The target is a pyridoxamine 5'-phosphate oxidase N-terminal domain-containing protein from Mycobacteriales. The site spans a short helix, the loop after it and neighbouring strands.

Target sequence, possibly a single domain: MASLDDAAVRDFLTSGTKTGHLGYTASDGRPLVAPVWFVLDGDRLAFNTGATTAKGRAIGRDPRIVLTVDLQEPPYAFVQVQGCAVVSEDLDEVKRIATLCGARYMGADRAQEFGDRNGVPGELVIWIETDKVIASLDATA

Starting binder, a nanobody: QVQLVESGGALVQPGGSLRLSCAASGFTLGSMASRWYRQAPGKEREWVAGMYSYSTWKSYEDSVKGRFTISRDDARNTVYLQMNSLKPEDTAVYYCNVIRRDEYWGQGTQVTVSS

Every structure and binding effect here is computed, and none has been measured. Residues are numbered sequentially along each chain, not by an antibody scheme. Each candidate mutates the best design so far, initially the starting nanobody.

Problem: Binder R35, in CDR1, hydrogen-bonds to the backbone of target R61. Is R35->K predicted to weaken binding?

Solution: Yes, greatly. No reliable bound arrangement emerges. Lysine keeps the positive charge, so arginine's reach and hydrogen-bonding geometry probably matter here.

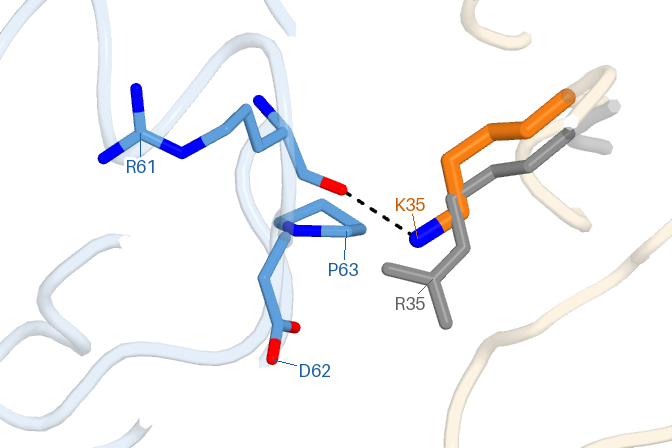
R35->K near target R61, D62 and P63, with the old side chain gray, the new one orange and target residues blue. The close-ups each come from a single predicted structure, whose polar contacts are dashed; some don't hold up in repeat predictions, and the text doesn't count them.

Problem: Binder W57, in CDR2, rests against target G60, V87, E89 and L124, while binder R35 bonds to target R61. Does R35->K + W57->F strengthen or weaken the modelled complex?

Solution: It weakens it severely, leaving the binder's placement uncertain. R35->K does that alone, so the effect of the smaller ring is unknown.

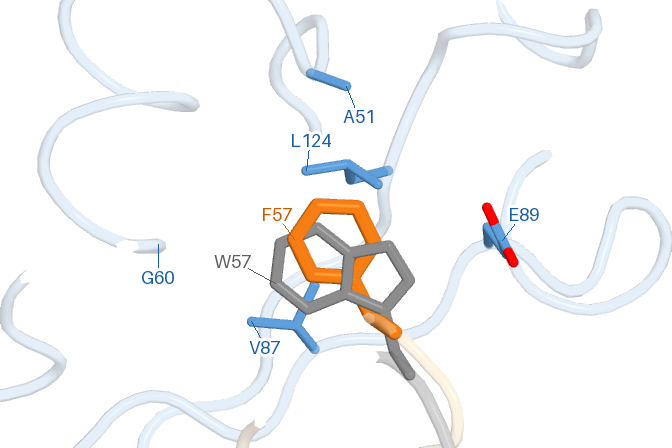
W57->F beside target G60, V87, E89 and L124.

Problem: In CDR2, binder Y52 hydrogen-bonds to the backbone of target I59 and G60 and also touches P63 and V87. Binder S59 bonds to the backbone of target G60. What is the predicted verdict on Y52->F + S59->K: tighter, looser or the same?

Solution: Much looser. Both new residues still touch the target, but their hydrogen bonds vanish, as does the salt bridge from binder D62 to target R57. Each mutation removes a hydroxyl, and either loss could be responsible.

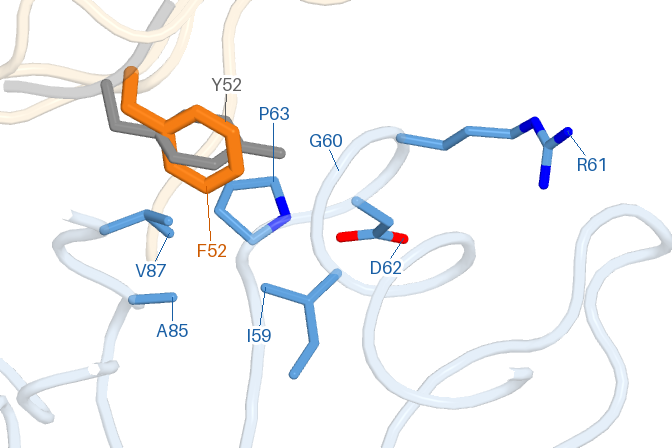
Y52->F among target I59, G60, P63 and V87.

Problem: Binder A33, in CDR1, touches target P63, and binder Y52 bonds to the end of the target helix. Is A33->F + Y52->S expected to bind more strongly or more weakly than the best design so far?

Solution: More strongly, and both mutations are kept. Binder F33 covers target G60 and P63, while binder S52 touches target V87 and hydrogen-bonds to its backbone. The new ring may fill space the tyrosine vacates, though neither mutation is tested alone.

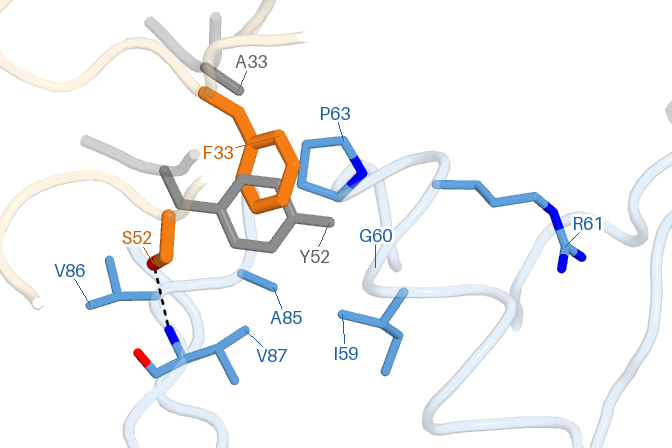
A33->F + Y52->S with target G60, P63 and V87.

Problem: Binder Y54, in CDR2, lies against target V86. Does Y54->R weaken predicted binding?

Solution: No, it strengthens it and is carried forward. Binder R54 forms a salt bridge with target E129. A long, positive side chain reaching this acidic strand residue is the likely source of the gain.

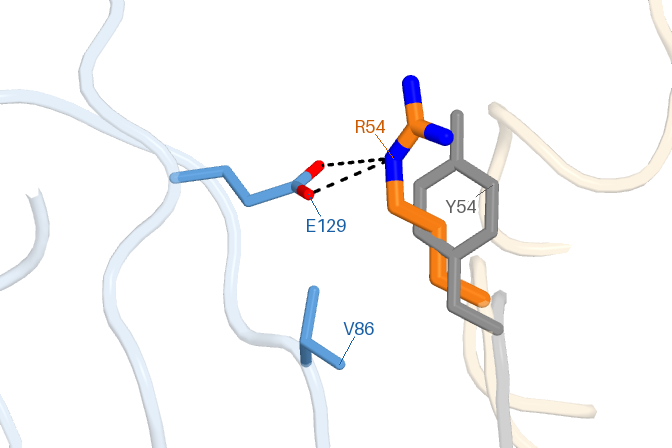
Y54->R with target V86 and E129.

Problem: Binder S55, in CDR2, hydrogen-bonds to the backbone of target V87, and binder W57 covers target G60, V87, E89 and L124. Does S55->Y + W57->E strengthen or weaken the computed complex?

Solution: It weakens it sharply, with no trustworthy bound structure. Tyrosine may crowd the strand, while glutamate would remove a broad packing surface and put negative charge near target E89.

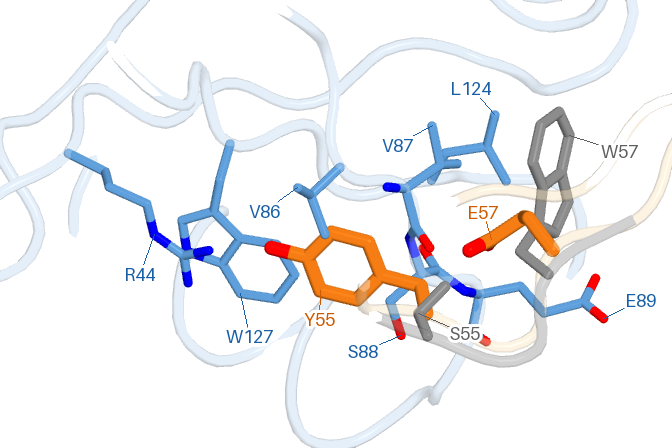
S55->Y + W57->E laid onto the earlier design's pose, near target V87, E89 and L124.

Problem: Binder S52 touches target V87 and bonds to its backbone. Is modelled binding tighter, looser or the same with S52->A?

Solution: Looser. The alanine only grazes target A85, and binder W47 loses its packing against target G60. The mutation removes just a hydroxyl, which suggests that the hydrogen bond helps seat CDR2.

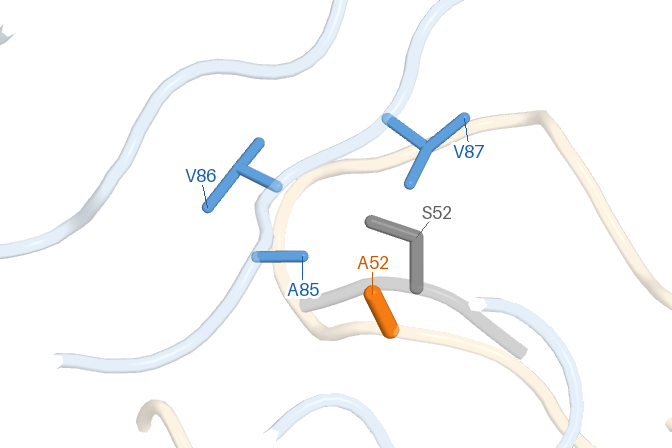
S52->A beside target A85, V86 and V87.

Problem: In CDR2, binder G50 lightly brushes target G60, and binder S53 skims target A85 and V86. Is G50->D + S53->P predicted to be a stronger or weaker binder than the best design so far?

Solution: Far weaker, and it has no convincing placement on the target. Aspartate may bury a charge where there is little room, or proline may distort the loop.

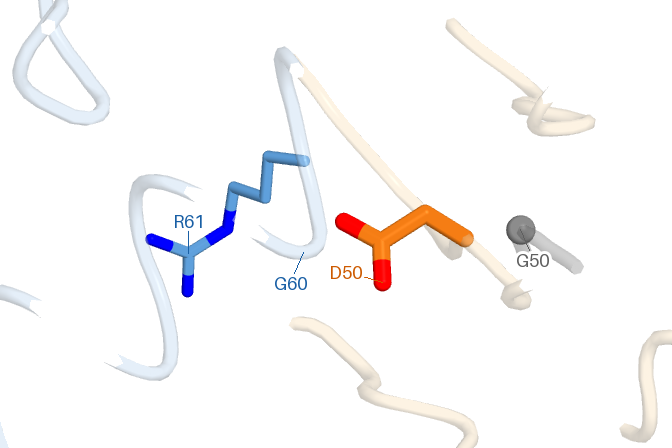
G50->D near target G60 and R61.

Problem: Binder S52 and S55 both hydrogen-bond to the backbone of target V87. Is S52->Y + S55->D expected to weaken binding?

Solution: Yes. The tyrosine bonds to the backbone of target I59 instead, the aspartate finds no lasting partner, and binder R54 loses its salt bridge to target E129. Giving up the serines' hold on the strand probably costs more than the ring returns.

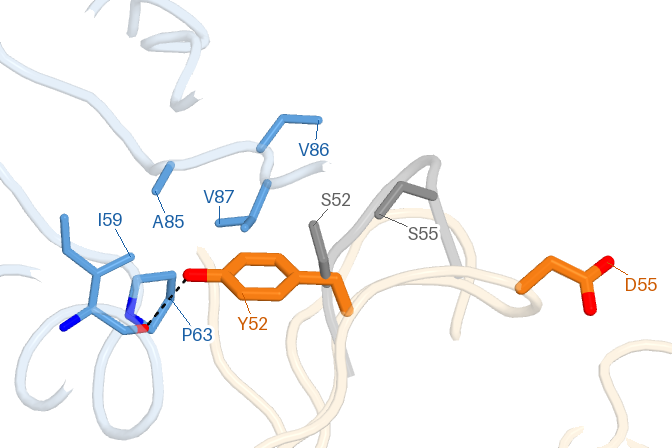
S52->Y + S55->D with target I59, P63 and V87.

Problem: Binder R101, in CDR3, sits near the similarly charged target K132, and binder R35 bonds to target R61. Does R35->K + R101->Y strengthen or weaken the predicted complex?

Solution: It weakens it greatly, and no dependable arrangement appears. Any benefit from easing the repulsion would be hidden by R35->K, which is damaging by itself.

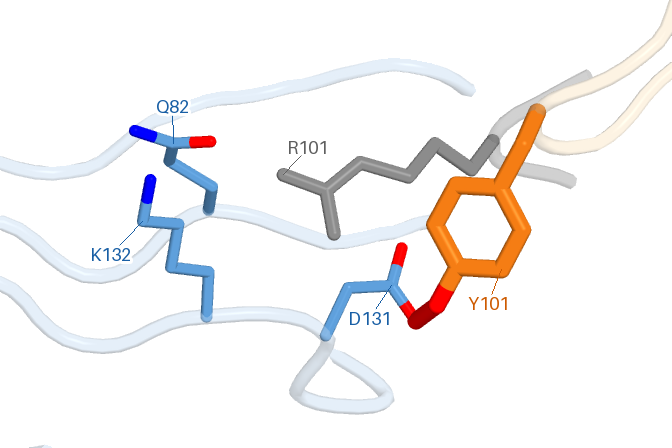
R101->Y near target Q82, D131 and K132.

Problem: Binder R35 bonds to the backbone of target R61, while binder S53 just reaches target A85 and V86. What is the computed verdict on R35->Q + S53->A: tighter, looser or the same?

Solution: Much looser. Glutamine keeps the hydrogen bond and alanine grazes target V86, yet binder W47 and S59 stop packing against target G60. That bond alone seems insufficient, and arginine may also help position its neighbours, although the mutations are not separated here.

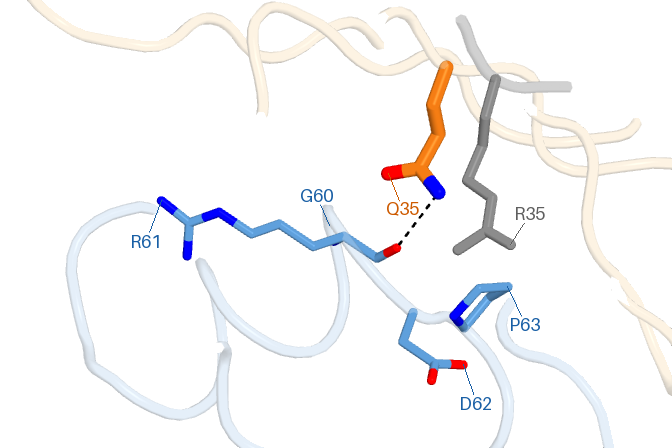
R35->Q with target G60, R61, D62 and P63.

Problem: Binder S53 makes only glancing contact with target A85 and V86, and binder S55 bonds to the backbone of target V87. Is S53->A + S55->T modelled as a stronger or weaker binder than the best design so far?

Solution: Stronger, and both mutations stay. Threonine keeps the bond and adds packing against target V87, while alanine hardly meets target V86. Binder R54 and R100 also gain contact with target E129. Threonine's extra methyl plausibly helps, but the credit belongs to the pair. The result also points to R35->Q as the previous candidate's main liability.

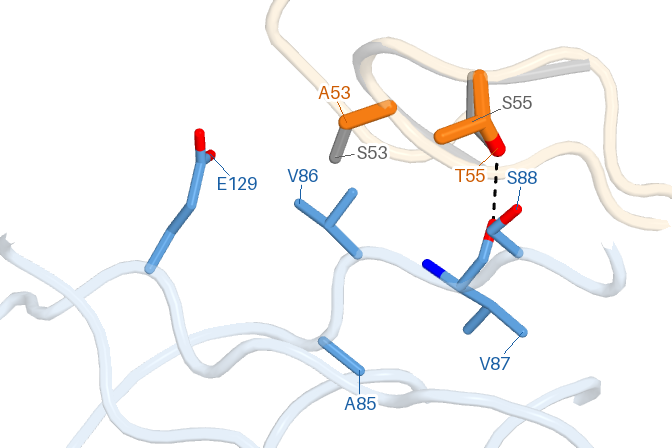
S53->A + S55->T with target V86, V87 and E129.

Problem: Binder M32, in CDR1, and K58, in CDR2, have no persistent target contact. Does M32->Y + K58->T weaken binding?

Solution: No, predicted binding looks about unchanged, and the pair is not kept. Neither new residue engages the target, which may explain the tolerance. Binder R100 loses its bond to target E129's backbone and its salt bridge to target D131, and the contacts do not explain why this costs so little.

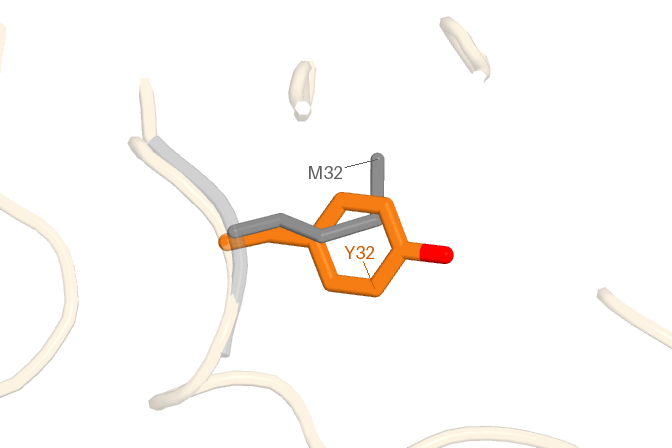
M32->Y, with no target residue close enough to draw.

Problem: In CDR1, binder S31 grazes target E129, and binder F33 covers target G60 and P63. Does S31->E + F33->D strengthen or weaken the modelled complex?

Solution: It weakens it. The glutamate makes no stable contact, and the aspartate touches only target P63. Binder S52 and R54 lose packing, although binder R100 gains bonds to the target backbone. Losing the ring and adding negative charge near target E129 are both plausible causes.

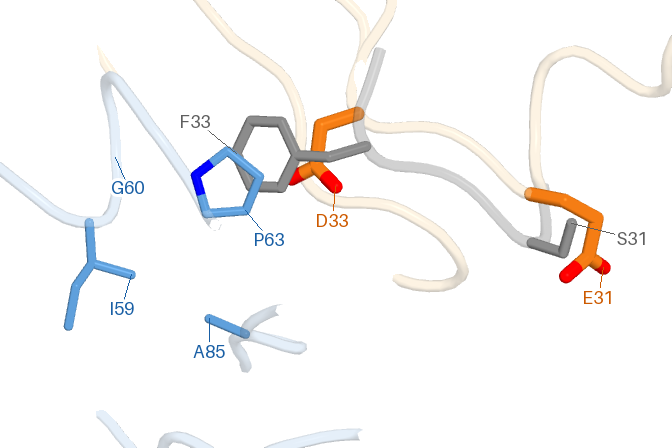
S31->E + F33->D with target I59, G60, P63 and A85.

Problem: Binder G50 scarcely meets target G60, and binder I99, in CDR3, rests on target P63 and R64. Is predicted binding tighter, looser or the same with G50->R + I99->V?

Solution: Much looser. Valine keeps the same partners and arginine bonds to the backbone of target G60. However, binder F33, W47 and W57 lose packing against target G60, R61 and L124, respectively. The bulky arginine may wedge the surfaces apart, though valine could contribute too.

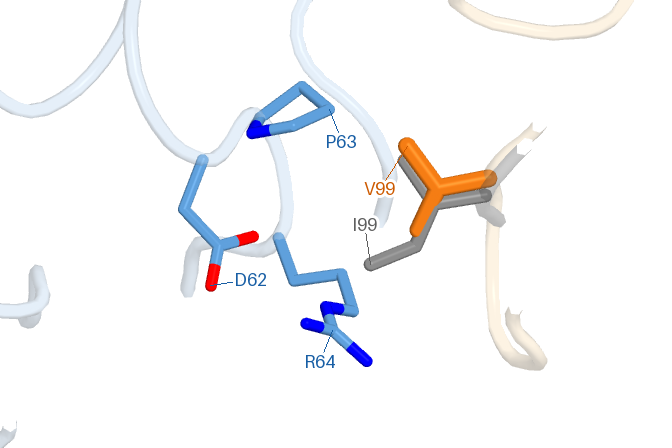
I99->V beside target D62, P63 and R64.

Problem: Binder R35 bonds to target R61, and binder I99 leans on target P63 and R64. Is R35->E + I99->G expected to be a stronger or weaker binder than the best design so far?

Solution: Far weaker, with no credible bound position. Glutamate reverses the charge near target D62 and cannot ordinarily donate arginine's hydrogen bond, while glycine removes a packing side chain. Both probably hurt.

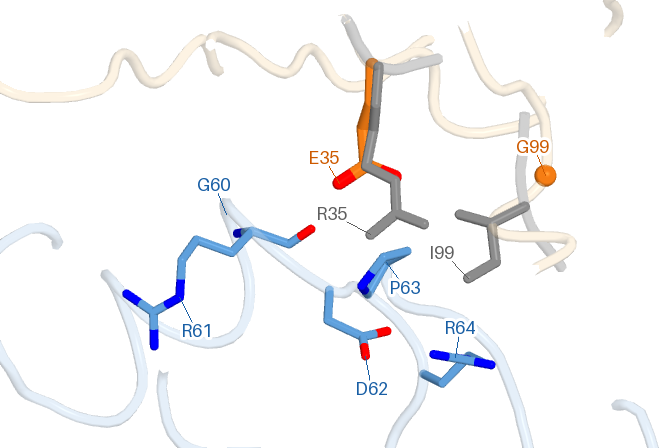
R35->E + I99->G laid onto the earlier design's pose, near target R61, D62, P63 and R64.

Problem: Binder T55 touches and bonds to target V87. Binder R100, in CDR3, forms salt bridges with target E129 and D131, bonds to the backbone of target E129 and T130, and touches target C84. Does T55->N + R100->E weaken computed binding?

Solution: Yes, by a wide margin. The asparagine has no consistent contact, the glutamate sits near the negative target E129, and binder R54 loses its salt bridge there. New salt bridges elsewhere do not compensate. Charge repulsion and the lost hold on target V87 are both likely contributors.

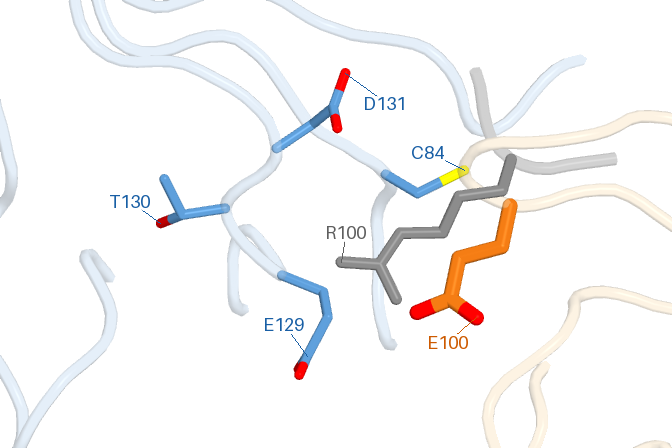
R100->E with target C84, E129, T130 and D131.

The best design overall carries A33->F + Y52->S + S53->A + Y54->R + S55->T. It is predicted to bind far better than the starting nanobody, with a confidently modelled interface.

Final sequence: QVQLVESGGALVQPGGSLRLSCAASGFTLGSMFSRWYRQAPGKEREWVAGMSARTTWKSYEDSVKGRFTISRDDARNTVYLQMNSLKPEDTAVYYCNVIRRDEYWGQGTQVTVSS

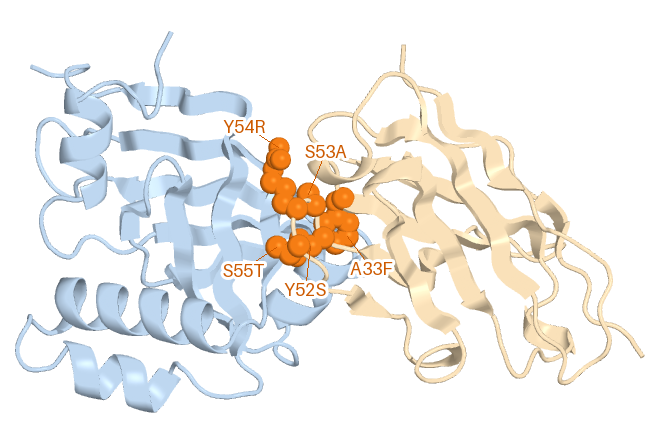
The whole final complex, with the target pale blue, the binder pale orange and side chains that differ from the start as orange spheres.

At the target's helix and loop, the predictions favor arginine at binder position 35, bonding to the backbone of target R61, and a ring at binder position 33 over target G60 and P63, paired with a small residue at 52. Binder W47, W57, S59 and I99 supply the surrounding packing, and binder D62 pairs with target R57.

Along the strands, they favor small hydroxyl side chains, binder S52 and T55, that bond to the backbone of target V87. They also favor long positive ones, binder R54 and R100, facing the acidic patch of target E129 and D131.

The predictions argue against replacing binder R35, even with lysine, or removing the hydroxyl of binder S52. Less certainly, because those mutations come in pairs, they disfavor large or charged residues at binder position 50, tyrosine or asparagine at 55, and acidic residues at 33, 55, 57 or 100.